# Refining a helical minibinder against a GntR-type protein

The starting design is a 74-residue minibinder that lays its second and third helices against the C-terminal region of its target, an HTH gntR-type domain-containing protein.

Target sequence: MALTDTPSQSLVERIVDRLRKRIVNGELPGGSALRQDHVAKEFGASHVPVREAFQRLQAIGLVTILQRRGVRVTALDRAAIKETAEMRSVLEPLALRHAAPHLHAEHFDAIESAHAACDAADSLASWDAANHAFHHALVRHCAMPRLLATLDVLQLTSSRFVLAVGRARGWQSRSNHDHQLIIDALKGHDVERAAQLLSRHIGTMERVGFPVS

Starting design: SDEEILERARRRAEALLENQGPDYIRRFWDALDATLREVDARGTGPESDRLYEAASSILIEALEQVERDRAARQ

On binder helix 2, Ile25 meets the target's Arg169, Phe28 and Trp29 gather around its Val208, and Asp33, Leu36, Arg37 and Asp40 follow the target from Ser175 to Leu181. Helix 3 hydrogen-bonds to the target's Thr204 and Arg207, and its Glu67 forms a salt bridge with Arg169. Throughout, residues numbered above 74 are the target's and the rest are the binder's.

Every structure and effect on binding described here comes from computation, not measurement. Each mutant is compared with the working design, the best one found up to that point.

## The surface around target Arg169 and Val208

The mutation L63A shortens a helix 3 leucine that only grazes the target's Arg169 and Val208. The modelled interaction gets weaker, and Leu63 stays. Ala63 contacts Phe210, while neighbouring Glu64 loses its contact with Pro211. The leucine's bulk may help position this end of the helix, even though it touches little itself.

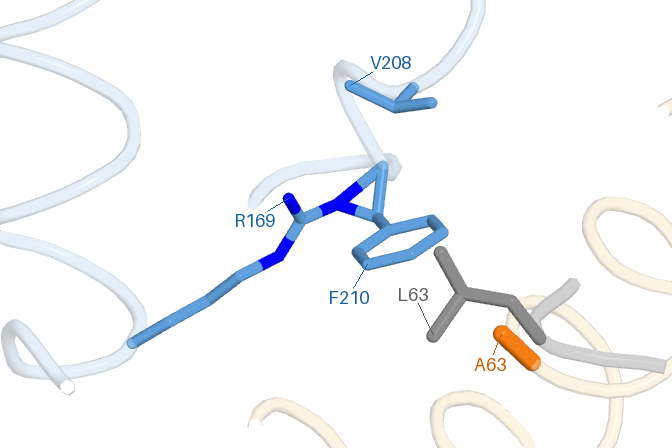
L63A beside target Arg169, Val208 and Phe210, with the old side chain gray, the new one orange and target residues blue. Here and below, any dashes link polar atoms that lie close in one sampled model; the text counts only contacts that most of the models share.

F28Y adds a hydroxyl to the helix 2 ring that rests against the target's Val208. Predicted affinity is far lower, so Phe28 is retained. The mutant cannot be placed reliably on the target, leaving no new contacts to interpret. One possibility is that this site has neither room nor a hydrogen-bond partner for a hydroxyl.

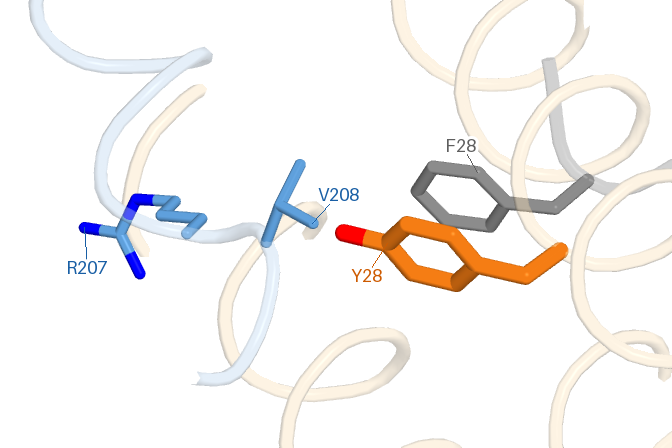
F28Y with target Arg207 and Val208.

I5V/E67D shortens two side chains: Ile5 in helix 1, which has no consistent target contact, and Glu67, the salt-bridge partner of Arg169. The pair is superior by the score and enters the working design. Asp67 keeps the bridge and also lies against Arg169. Leu63 now meets that arginine and Ile25 reaches Gly170, although Asp33 loses its hydrogen bond to Ser175. The shorter acid plausibly draws this region closer, but the two mutations are not tested separately.

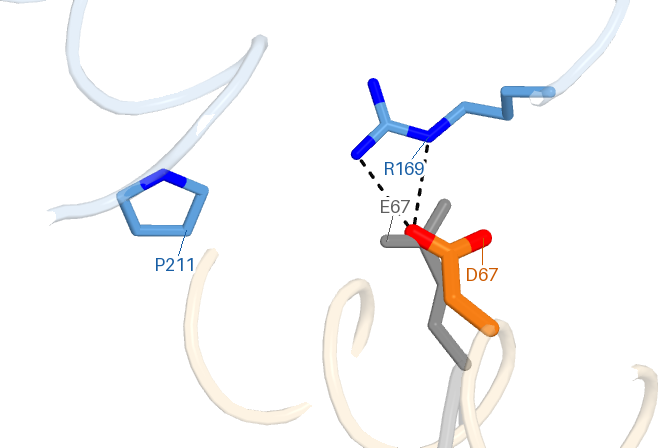
E67D with target Arg169 and Pro211.

## The target loop from Gly170 and its neighbours

D23N removes the charge from a binder loop residue that brushes the target's Gln172. Predicted affinity is essentially unchanged, and Asp23 remains. Asn23 touches Gln172 just as lightly, suggesting that the charge matters little at this fringe.

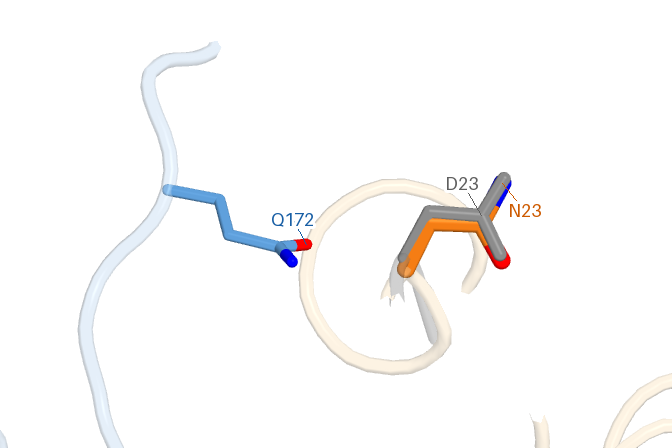
D23N with target Gln172.

I25N/R37Y alters two sites on helix 2. Ile25 lies along Arg169, Gly170 and Gln172, while Arg37 leans on His177 and hydrogen-bonds to it. The mutant is about level by the score and is not adopted. Tyr37 reproduces both interactions with His177, whereas Asn25 retains only Arg169. Tyr24 gains contact with Arg169, and a new hydrogen bond from Arg26 to Gln172 replaces the backbone bonds that Pro22 and Arg26 made to it. Gains and losses may cancel.

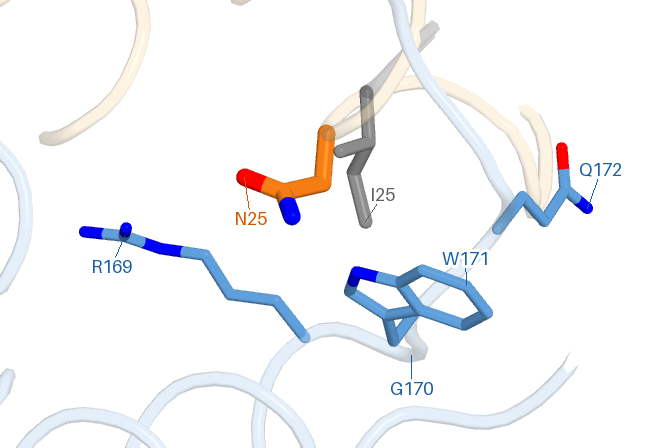
I25N with target Arg169, Gly170, Trp171 and Gln172.

W29Y exchanges the helix 2 tryptophan that spans the target's Arg174, Met205 and Val208. The result is a weaker modelled interaction, so the working design keeps Trp29. Tyr29 holds Arg174 and Val208 but misses Met205, while Asp33 regains its bond to Ser175. A smaller ring tipped with a polar hydroxyl may be a poor match for this largely nonpolar patch.

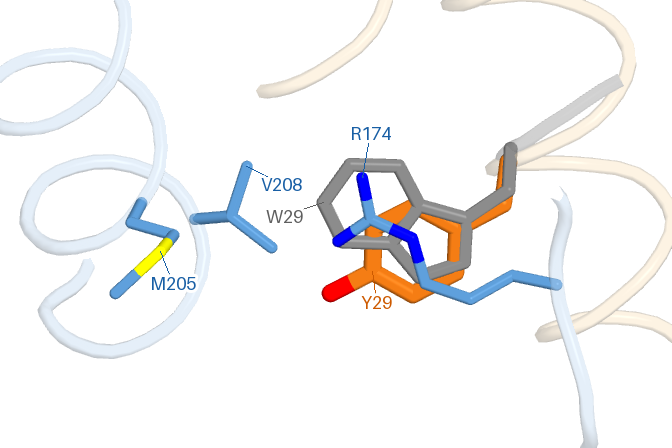
W29Y with target Arg174, Met205 and Val208.

## The target helix from Gln196 to Val208

D49I/S57T places beta-branched residues in helix 3, where Asp49 skims Gln196 and Arg200, and Ser57 now makes only glancing contact with Arg207. Predicted affinity is lower, and neither mutation is kept. Ile49 settles against Gln196, while Thr57 remains marginal. Elsewhere, Leu36 gains Arg200 and Asp40 loses Leu181. Removing an acid near target arginines could be costly, as could beta branching within a helix, but the pair does not separate these causes.

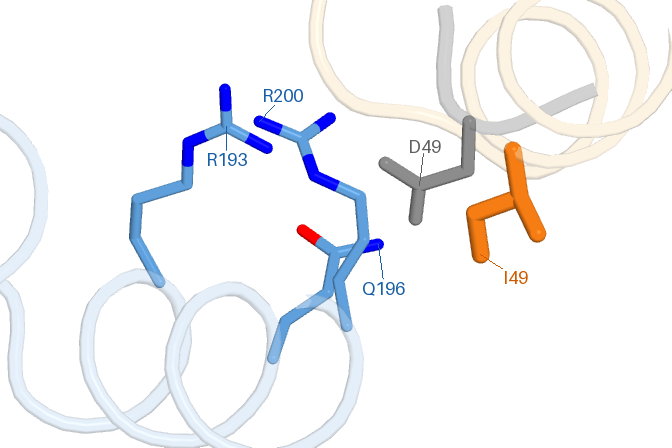
D49I with target Arg193, Gln196 and Arg200.

I60F puts an aromatic ring in place of the helix 3 isoleucine that covers Arg207 and Val208. This mutant is inferior by the score, and Ile60 stays. Phe60 touches the same two residues, but contacts shift elsewhere. Ile25 loses Gly170 and Gln172, and Pro22 loses its backbone bond to Gln172, while Arg26 and Asp33 gain hydrogen bonds and Leu63 reaches Val208. The larger ring may nudge the binder into a less favorable seating.

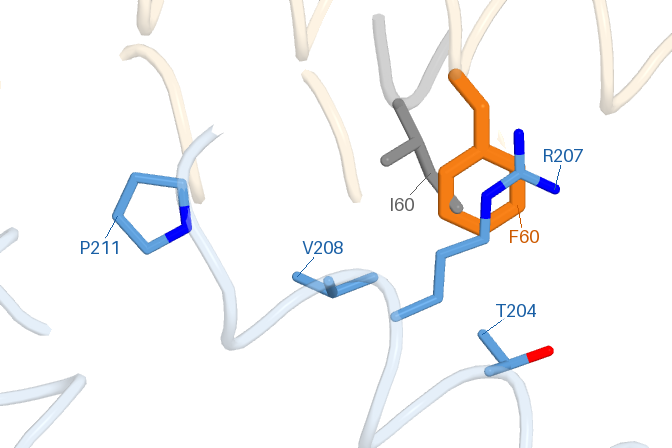
I60F with target Thr204, Arg207, Val208 and Pro211.

## The face of binder helix 2

W29F/D67E shrinks the ring that contacts Arg174, Met205 and Val208, and lengthens the helix 3 acid paired with Arg169. The modelled interaction weakens, and both mutations are set aside. Phe29 lacks the Met205 contact. Glu67 keeps the salt bridge and the Asp33 bond to Ser175 returns, but Ile25 parts from Gly170 and Leu63 from Arg169. Either mutation, or both, could be responsible.

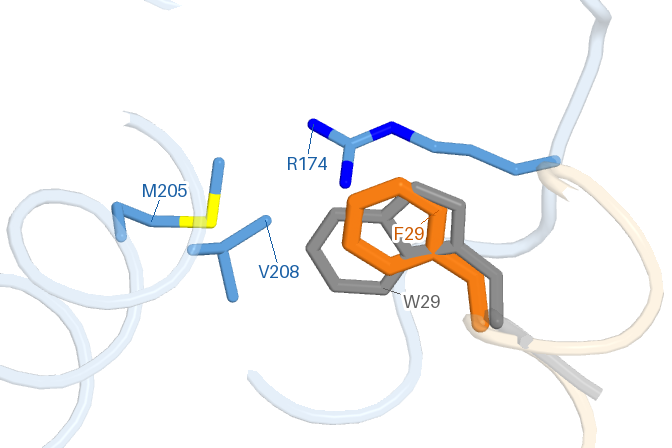
W29F with target Arg174, Met205 and Val208.

I25Y enlarges the residue that lies along the target's Arg169, Gly170 and Gln172. Predicted affinity is higher, and Tyr25 joins the working design. Its ring keeps Arg169 and reaches Trp171 and Val208. Tyr24 also meets Arg169, Arg26 meets Ser173, and Asp33 bonds to Ser175, though the backbone bonds to Gln172 disappear. The tyrosine probably helps by spanning the target's loop and the hydrophobic surface beside it.

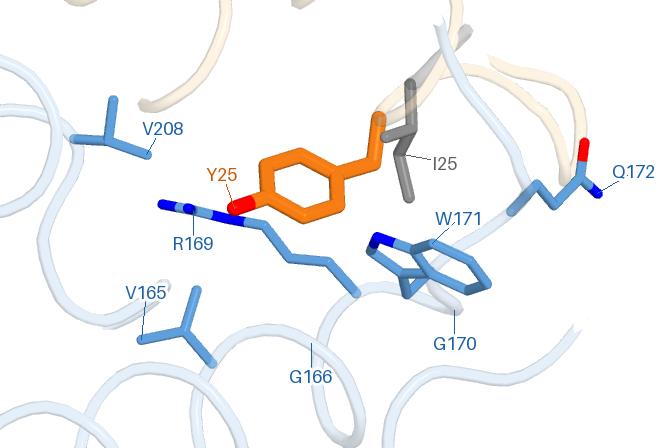
I25Y with target Val165, Gly166, Arg169 through Gln172, and Val208.

R37K swaps one long, basic side chain for another against the target's His177. The modelled interaction holds about steady, and Arg37 is left in place. Lys37 makes the same contact, which suggests that arginine's guanidinium group is not specifically needed.

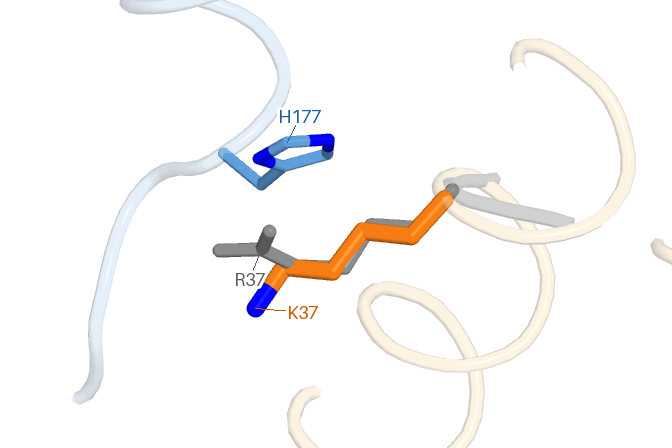
R37K with target His177.

Y25W/W29F redistributes aromatic bulk between Tyr25, which touches Arg169, Trp171 and Val208, and Trp29, which touches Arg174, Met205 and Val208. The combination is far inferior by the score and is dropped. Trp25 spreads over Val165, Gly166 and Arg169 through Trp171, and Phe29 keeps Arg174 and Met205. Neither ring now reaches Val208, and Asp49 loses a hydrogen bond to Gln196. Leaving the valine may cost more than the wider contact repays, though neither mutation can be blamed alone.

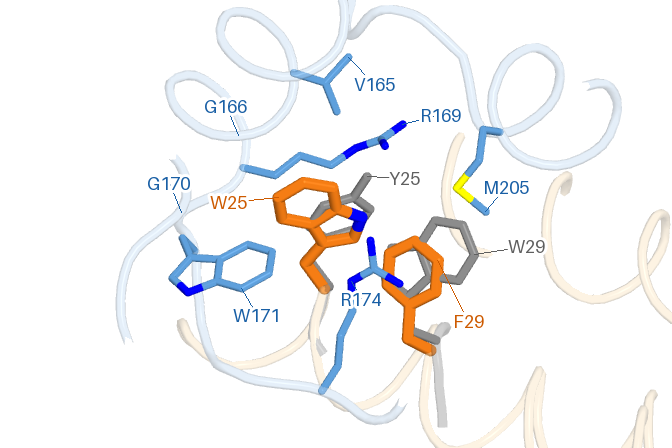
Y25W/W29F with target Val165, Gly166, Arg169 through Trp171, Arg174 and Met205.

L36S substitutes a small polar residue for the leucine that sits against His177, Asp178 and Leu181. The modelled interaction gets stronger, and Ser36 is carried forward. The serine makes only faint contact with His177, Asp178 and Arg200, so no new interaction explains the gain. It may relieve crowding or let these polar target residues stay better hydrated.

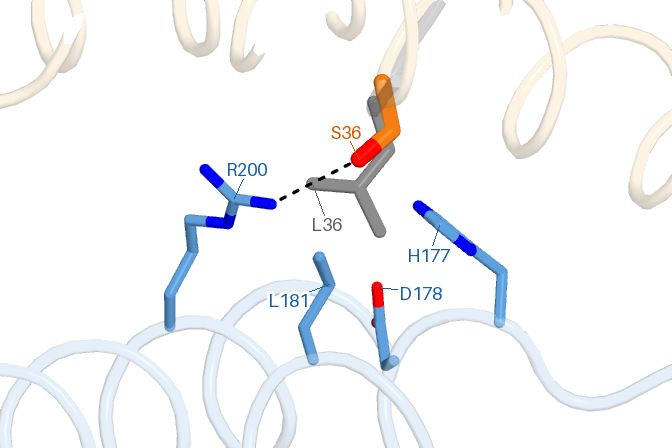
L36S with target His177, Asp178, Leu181 and Arg200.

L32F introduces a ring where the leucine scarcely reaches the target's Thr204. Predicted affinity stays about the same, and Leu32 is retained. Both Phe32 and Trp29 now contact Thr204, but Asp33 loses its bond to Ser175 and Arg68 leaves Val212. The added packing seems to be offset by those losses.

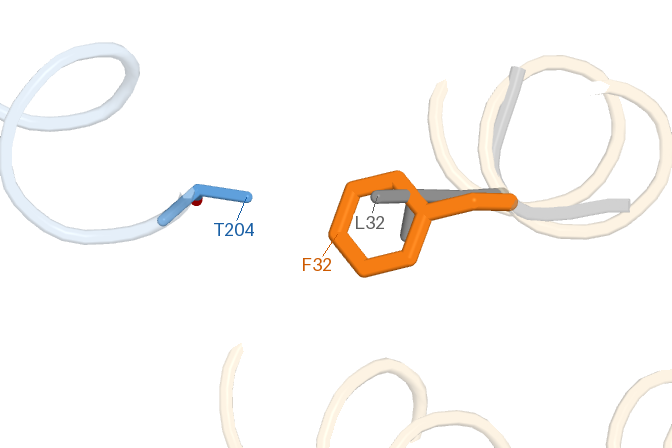
L32F with target Thr204.

W29F, now made alone, replaces the indole lying across Arg174, Met205 and Val208 with a phenyl ring. By the score the two designs are comparable, and Trp29 stays. Phe29 keeps Arg174 and Val208 but gives up Met205, while Glu64 gains Val212. The Met205 contact thus appears dispensable here. The earlier losses may owe more to tyrosine's hydroxyl and to the mutations paired with W29F, although the working design has changed in between.

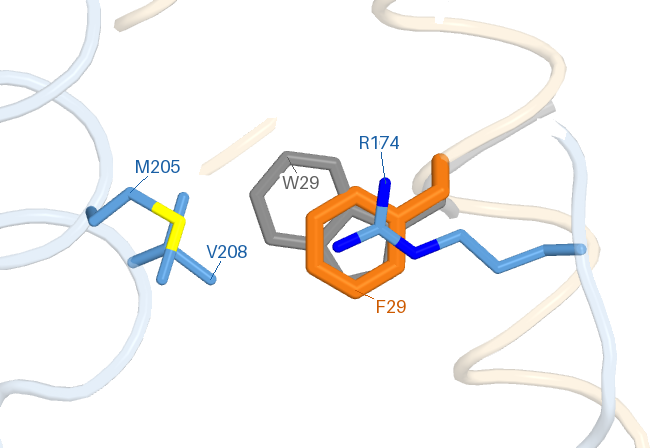
W29F with target Arg174, Met205 and Val208.

## The interface as a whole

The best design overall carries I5V/I25Y/L36S/E67D. Its predicted affinity is far higher than that of the starting design, and its interface is modelled with confidence.

Final design: SDEEVLERARRRAEALLENQGPDYYRRFWDALDATSREVDARGTGPESDRLYEAASSILIEALEQVDRDRAARQ

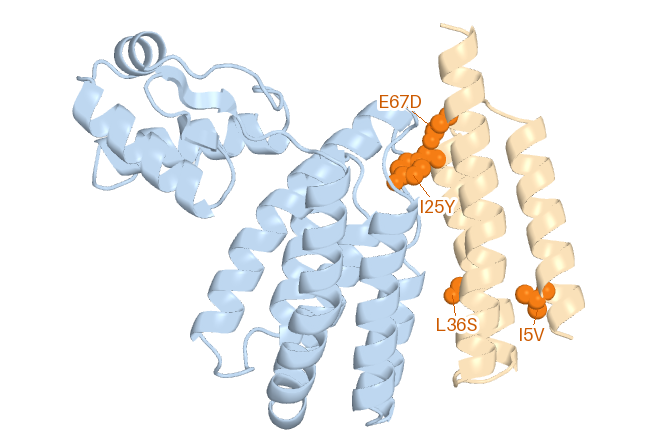
The final complex, with the target pale blue, the binder pale orange and side chains that differ from the start as orange spheres.

The predictions favor a hydrophobic cluster around the target's Val208, built from binder Tyr25, Phe28, Trp29 and Ile60. Tyrosine at 25 also reaches Val165, Arg169 and Trp171, and position 29 accepts phenylalanine in the final background.

Around this cluster, binder acids meet target arginines: Asp67 pairs with Arg169, Asp40 with Arg193 and Arg200, Asp49 with Arg193, and Glu53 with Arg207. Tyr52 hydrogen-bonds to Thr204, and Ser56 and Ser57 to Arg207, though these polar contacts are not tested one by one. Position 36 does better with a small, polar serine than with leucine, while 23, 32 and 37 tolerate the substitutions tried.

The predictions argue against tyrosine at 28 or 29, a phenyl ring at 60 and truncation to alanine at 63. They also disfavor the beta-branched pair at 49 and 57 and, strongly, Trp25 combined with Phe29, an arrangement in which both rings leave the target's Val208.